# Antibody Fv substitutions against a cupin barrel protein

The target was the Cupin 2 conserved barrel domain-containing protein from Alphaproteobacteria.

Target sequence: MEATIISLKPLSGNFPKISRPGLSIYEVVPVSAGQPFKLEIFDLSGPMTPHYHKIQSHLITVLEGYLEVLTTEKEPLLLGPLESITIVPGVIHNIKSVGNVVRFSSLASPAFDYPEDVYSPETPSSGSELV

Starting Fv, numbered sequentially along each chain: VH: DVQLQESGPSLVKPSQTLSLTCSVTGDSVARKSWSWIRKFPGNRLEYMGYVTRKGVTVYNPSLKSRISITRDTSKNQYYLDLNSVTTEDTATYYCANKQLEYWGQGTLVTVSA VL: DIVLTQSPATLSVTPGNSVSLSCRASQSVSFLLHWYQQKSHESPRLLIKYASTRMSGIPSRFRGRGRGTRFRLSINSVETEDFGMYFCQQSFAEPLTFGGGTKLEIK

Modelled complex:
Amino acid sequence: MEATIISLKPLSGNFPKISRPGLSIYEVVPVSAGQPFKLEIFDLSGPMTPHYHKIQSHLITVLEGYLEVLTTEKEPLLLGPLESITIVPGVIHNIKSVGNVVRFSSLASPAFDYPEDVYSPETPSSGSELV
Amino acid sequence: DVQLQESGPSLVKPSQTLSLTCSVTGDSVARKSWSWIRKFPGNRLEYMGYVTRKGVTVYNPSLKSRISITRDTSKNQYYLDLNSVTTEDTATYYCANKQLEYWGQGTLVTVSA
Amino acid sequence: DIVLTQSPATLSVTPGNSVSLSCRASQSVSFLLHWYQQKSHESPRLLIKYASTRMSGIPSRFRGRGRGTRFRLSINSVETEDFGMYFCQQSFAEPLTFGGGTKLEIK
């Protein structure tokens, strides 16, 4: 696997992969690029649905605004600009904007397209993890 | 133990600003997110809004520009200001953490001419 | 706004009997639904978070179930201290909203 230079430019004029009320997703490195990861930019207003992965890890970095990240065993985390979180396989998580729209990057490895490796959690119990 | 205590006037005239203080002990206003909730006559609860540990505020759209939540971390207090009140703002006001695990005792505020 | 509809509005029960309270959401809130008890002249008390997780100190006779749009709070063998108001609340989407409440009263 060779090193690749990726230049992120302002997303003006780019069409999102997904665009619906409260969510726009822009591909920077798509799964079709054949890299060991994918990279997307999200514009999110409101929540996404809680889920987990069995294989895939995510590195989420906030670019603008504020993102709340809830995992089932901890108090919600608040991320501001230039703050990051790594979400490892098996961790149930939910993310949502705080106040205004949040823009963040999501680097995911391995590179899977939705809905591959995306699972809905069972009803959580006190202190339980999915196994 | 975390304790929250509301303080402020119990009677406010229409068109005035309702101002309440929440005093927090056992935890840091600067390190957590804190909210205001009210309960109307007839047992309807409304989540009014919150302020995050980073100072970002989120307000219920039903209150729009009338609401302000601020804090003074040196006093370990946070505040509610509700402008241009009417009799429909008569309620018991509670402070709480954002997750609603710890609640103050509540203070009844009556809006009456 | 996500509307939470609680039923019944009032539930009369003899102590020792069991009851089930309903909360229905106008759209899915996943498991981000919480239950509160409020007794007369007291502040609300968080009983159950995340649909089914009992808070520390809450008796095991309180049980939460549900996911998506339909939720229930069960109280097995109601005790005299259980009478009061019960509210559901969702934390899925802003603004955070409460149900209209169910009053649990002695028959």

All structures and effects on binding come from computation rather than experiment.

## VL CDR-L1 and CDR-L2

The first candidate, with arginine in place of VL Ser30, ranked far lower than the starting sequence. The serine had rested against target Pro50, whereas the candidate could not be placed reliably on the target. A long, charged side chain may fit poorly beside that ring.

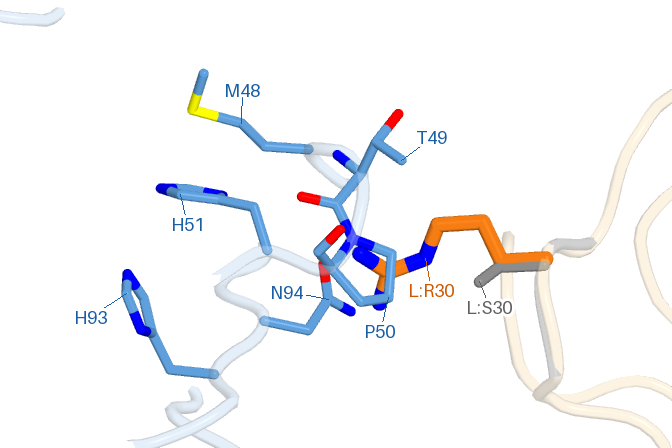
Arginine (orange) in place of VL Ser30 (gray), overlaid on the parent pose near target Pro50, His51 and Asn94 (blue). Here and below, any dashes link polar atoms that lie close in one sampled model; a bond that most other predictions lack is treated as absent in the text.

Leucine in place of VL Tyr50 was predicted to destabilize the complex. The tyrosine had lain against target Leu70, and the leucine candidate gave no dependable binding geometry. Hydrophobic character alone was apparently no replacement for the aromatic side chain.

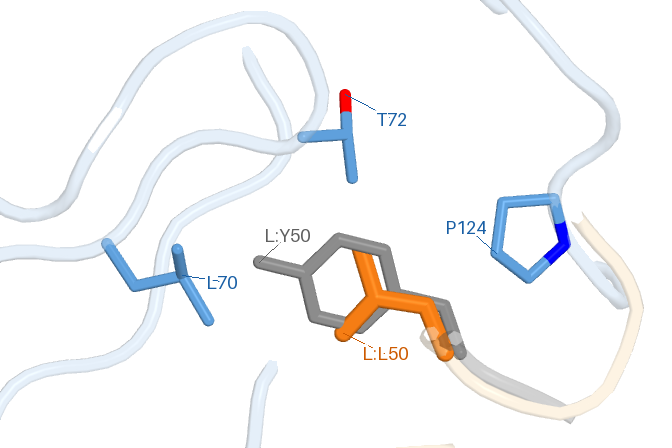
Leucine in place of VL Tyr50, overlaid on the parent pose near target Leu70 and Thr72.

## VH CDR-H2

Tyrosine in place of VH Lys54 ranked higher, and this candidate became the parent sequence. The lysine had contacted target Tyr66, Leu78 and Gly80 and formed a salt bridge with Glu83. Tyrosine kept the packing and hydrogen-bonded to both Glu83 and the Gly80 backbone, while VH Arg53 took over the salt bridge. The loop thus seemed to gain hydrogen bonds without giving up charge pairing. Farther away, VL Arg65 and Arg72 reached target Gly127 and Leu130, respectively.

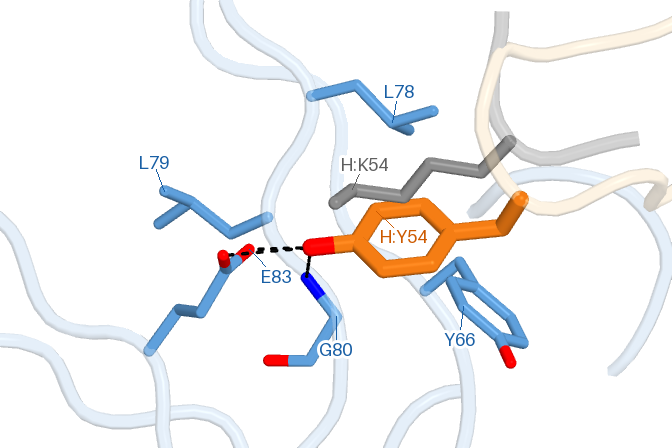
Tyrosine in place of VH Lys54, with target Tyr66, Leu78, Gly80 and Glu83.

With arginine in place of the new VH Tyr54, the next candidate ranked lower. Arginine still touched target Tyr66 and Leu78 but lost Gly80, and it paired with Glu83 while VH Arg53 ceased to. As with lysine, two neighboring positive charges may have competed for one carboxylate.

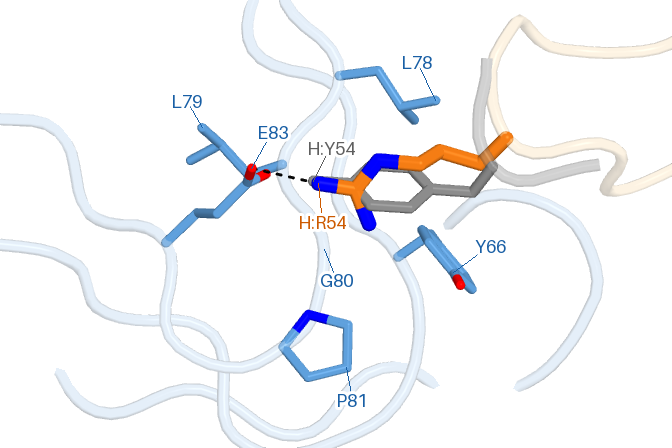
Arginine in place of VH Tyr54, with target Tyr66, Leu78, Gly80 and Glu83.

Isoleucine in place of VH Arg53 was predicted to destabilize the complex severely. The arginine had supplied a hydrogen bond to the backbone of target Leu78 as well as the bridge to Glu83. An isoleucine side chain can make neither, which may explain why the candidate's placement was uncertain.

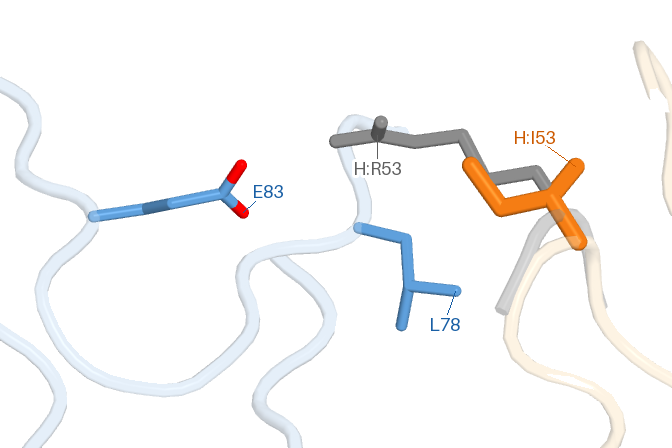
Isoleucine in place of VH Arg53, with target Leu78 and Glu83.

A candidate carrying arginine in place of VH Tyr50 ranked far lower. The ring had leaned on target Val98, and no trustworthy pose emerged without it. A flexible, charged group was probably a poor partner for that nonpolar side chain.

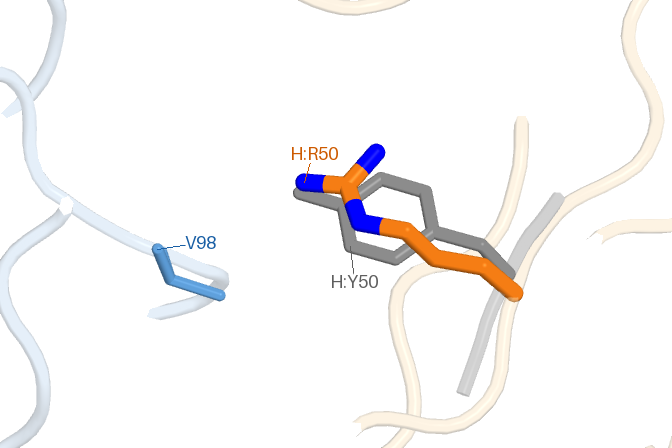
Arginine in place of VH Tyr50, overlaid on the parent pose near target Val98.

## Around target Leu70 and Tyr66

Aspartate in place of VL Tyr50 ranked lower. The packing against target Leu70 disappeared, the aspartate only grazed target Pro124, and the Fv shifted. VL Phe31 met target Pro121, but VL Arg65 left target Gly127 and Ser128. As with leucine, loss of the broad ring was a plausible cause.

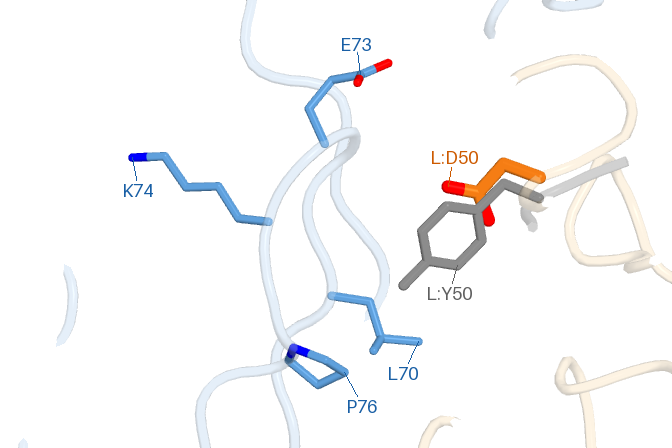
Aspartate in place of VL Tyr50, with target Leu70, Glu73, Lys74 and Pro76.

Methionine in place of VH Val56 was predicted to destabilize the complex. It retained valine's contact with target Tyr66 and extended to target Val98, which VH Val58 no longer touched. Several VL contacts also changed. The longer side chain may simply have displaced a neighbor that already covered this surface.

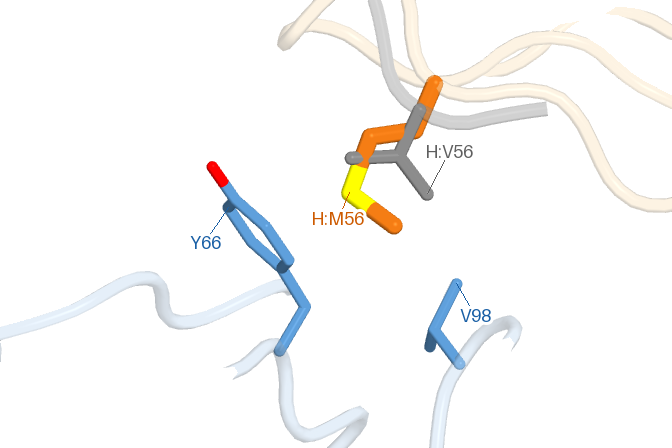
Methionine in place of VH Val56, with target Tyr66 and Val98.

Proline in place of VL Leu32 left the ranking essentially unchanged and was not kept. Both residues sat against target Leu70, suggesting that either nonpolar shape could serve. Only the contact of VL Arg65 with target Gly127 was lost.

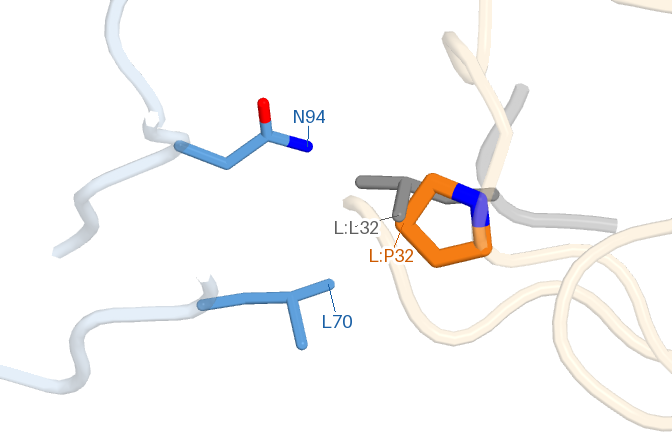
Proline in place of VL Leu32, with target Leu70 and Asn94.

## Around target Glu68, Glu75 and Lys96

Tyrosine in place of VH Lys98 was predicted to stabilize the complex and joined VH Tyr54 in the parent sequence. In CDR-H3, the lysine had formed a salt bridge with target Glu68 but lay close to the positive charge of target Lys96. Tyrosine packed and hydrogen-bonded against Glu68, plausibly keeping that partner while relieving the repulsion. Elsewhere, VH Lys32 gained a salt bridge to target Glu75, VL Phe31 reached target Pro121, and VL Tyr50 reached target Thr72. VL Arg65 and Arg72 lost their contacts near the target's C-terminus.

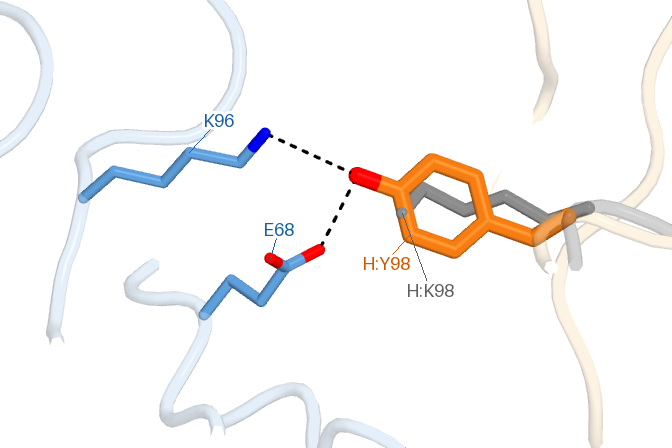
Tyrosine in place of VH Lys98, with target Glu68 and Lys96.

In CDR-H1, tyrosine in place of VH Lys32 ranked lower. The salt bridge to target Glu75 vanished, and the ring found no lasting contact in exchange. Unlike VH Lys98, this lysine had shown no nearby like charge on the target, so removing it probably offered no compensation.

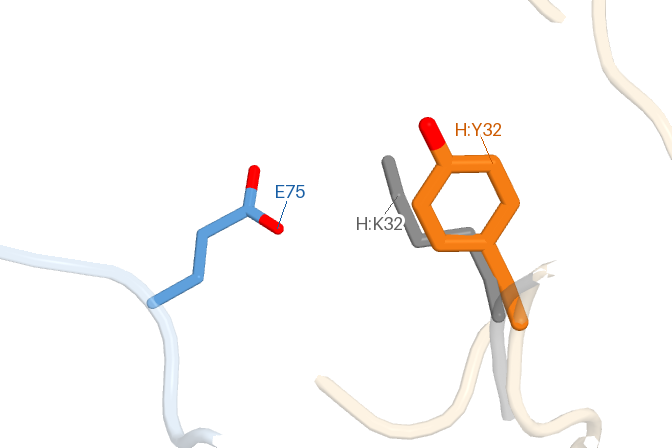
Tyrosine in place of VH Lys32, with target Glu75.

In CDR-L3, tyrosine in place of VL Leu96 ranked higher and entered the parent sequence. Leucine had scarcely reached target Lys96, whereas tyrosine hydrogen-bonded to it. That lysine also gained a hydrogen bond with VH Tyr50 and a salt bridge with VL Glu94, while losing its bond to the VL Ser91 backbone. Surrounding its amino group with oxygen atoms from both chains likely accounted for the gain.

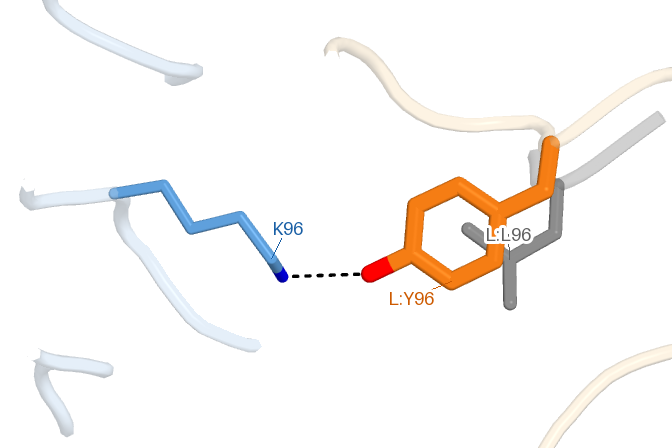
Tyrosine in place of VL Leu96, with target Lys96.

## VL CDR-L2

Arginine in place of VL Tyr50 was predicted to destabilize the complex. It traded packing against target Leu70 and Thr72 for a hydrogen bond to the Thr72 backbone. Target Lys96 returned to VL Ser91 from VH Tyr50 and VL Glu94, the latter turning to the backbone of target Gly99, and the bridge to target Glu75 broke. Nonpolar, acidic and basic replacements had now all ranked lower, pointing to a preference for the tyrosine ring.

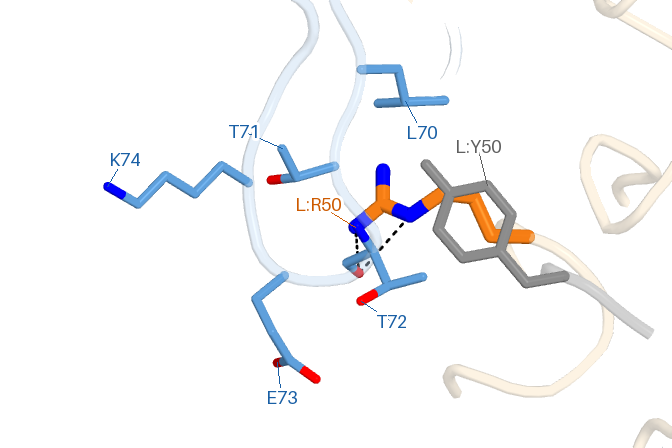
Arginine in place of VL Tyr50, with target Leu70 and Thr72.

With glycine in place of VL Ser52, the candidate ranked about level with the parent sequence, which was retained. Serine had made no persistent contact, and glycine only brushed target residues Thr123 to Ser126. VL Phe31 and Tyr50 gained contact with target Pro124, and the VL Arg54 backbone bonded to target Ser126, but these additions brought no evident benefit.

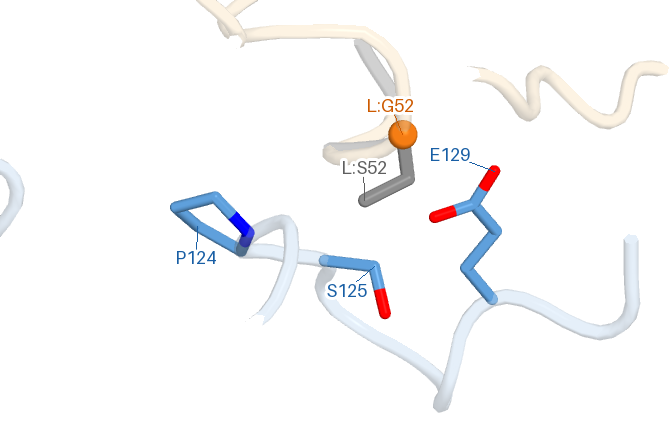
Glycine in place of VL Ser52, with target Pro124, Ser125 and Glu129.

## VL CDR-L3 and VH CDR-H1

Tryptophan in place of VL Tyr96 ranked far lower. The hydrogen bond to target Lys96 gave way to a glancing contact. VH Tyr98 bonded to that lysine, but VH Tyr50 no longer did, and VH Lys32 lost its bridge to target Glu75. Tryptophan, like leucine, lacks a hydroxyl to accept a hydrogen bond, and its bulk may have further disturbed the site.

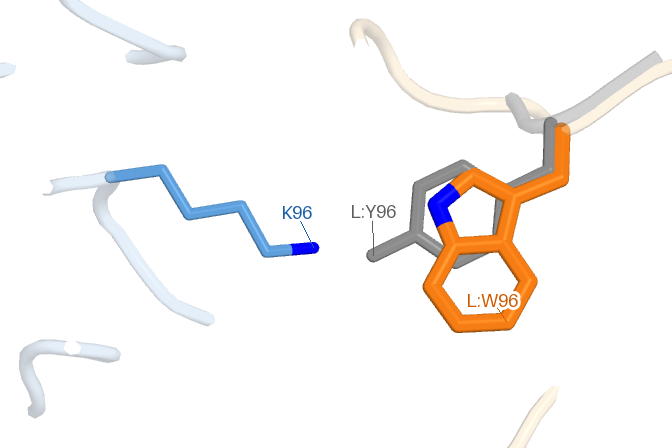
Tryptophan in place of VL Tyr96, with target Lys96.

Histidine in place of VH Lys32 made little difference to predicted stability and was not adopted. A hydrogen bond to target Glu75 replaced the salt bridge. Given that tyrosine had lost this contact, a polar link to Glu75 seemed to matter more than a full charge.

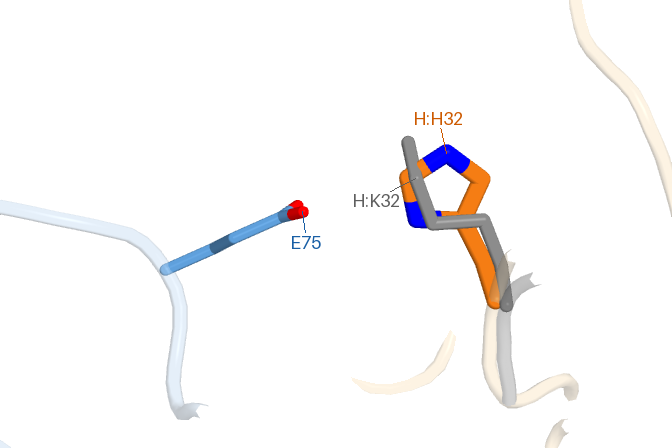
Histidine in place of VH Lys32, with target Glu75.

## The interface as a whole

The best candidate combined tyrosines in place of VH Lys54, VH Lys98 and VL Leu96. It ranked far higher than the starting sequence, and its interface was predicted with confidence.

Final Fv: VH: DVQLQESGPSLVKPSQTLSLTCSVTGDSVARKSWSWIRKFPGNRLEYMGYVTRYGVTVYNPSLKSRISITRDTSKNQYYLDLNSVTTEDTATYYCANYQLEYWGQGTLVTVSA VL: DIVLTQSPATLSVTPGNSVSLSCRASQSVSFLLHWYQQKSHESPRLLIKYASTRMSGIPSRFRGRGRGTRFRLSINSVETEDFGMYFCQQSFAEPYTFGGGTKLEIK

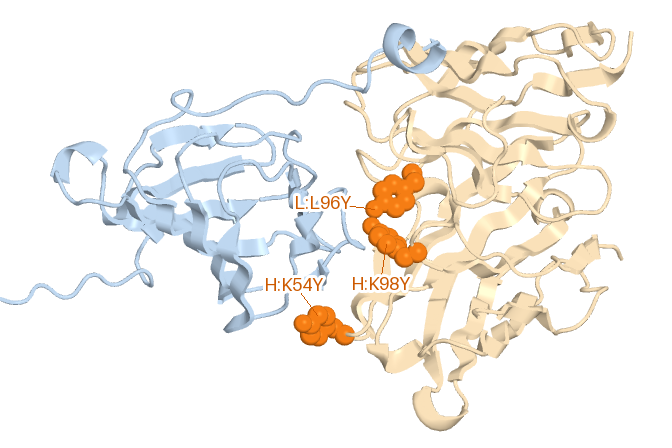
The final complex, with the target pale blue, the Fv pale orange and the substituted side chains as orange spheres.

The predictions favored tyrosine where its hydroxyl could reach a charged target residue: VH 54 at Glu83, VH 98 at Glu68 and VL 96 at Lys96. They also favored arginine at VH 53 for target Leu78 and Glu83, and lysine or histidine at VH 32 for target Glu75. Packing was best served by keeping VH Tyr50 against target Val98 and VL Tyr50 against target Leu70, with compact residues at VL 30 and VH 56. VL 32 tolerated proline, and VL 52 glycine.

The predictions disfavored replacing either Tyr50 ring, placing a positive charge at VH 54 or VH 98 beside an existing one, and introducing larger side chains at VL 30 or VH 56. Aromatic residues that lost an established polar contact, as at VH 32 and with tryptophan at VL 96, were also expected to weaken binding.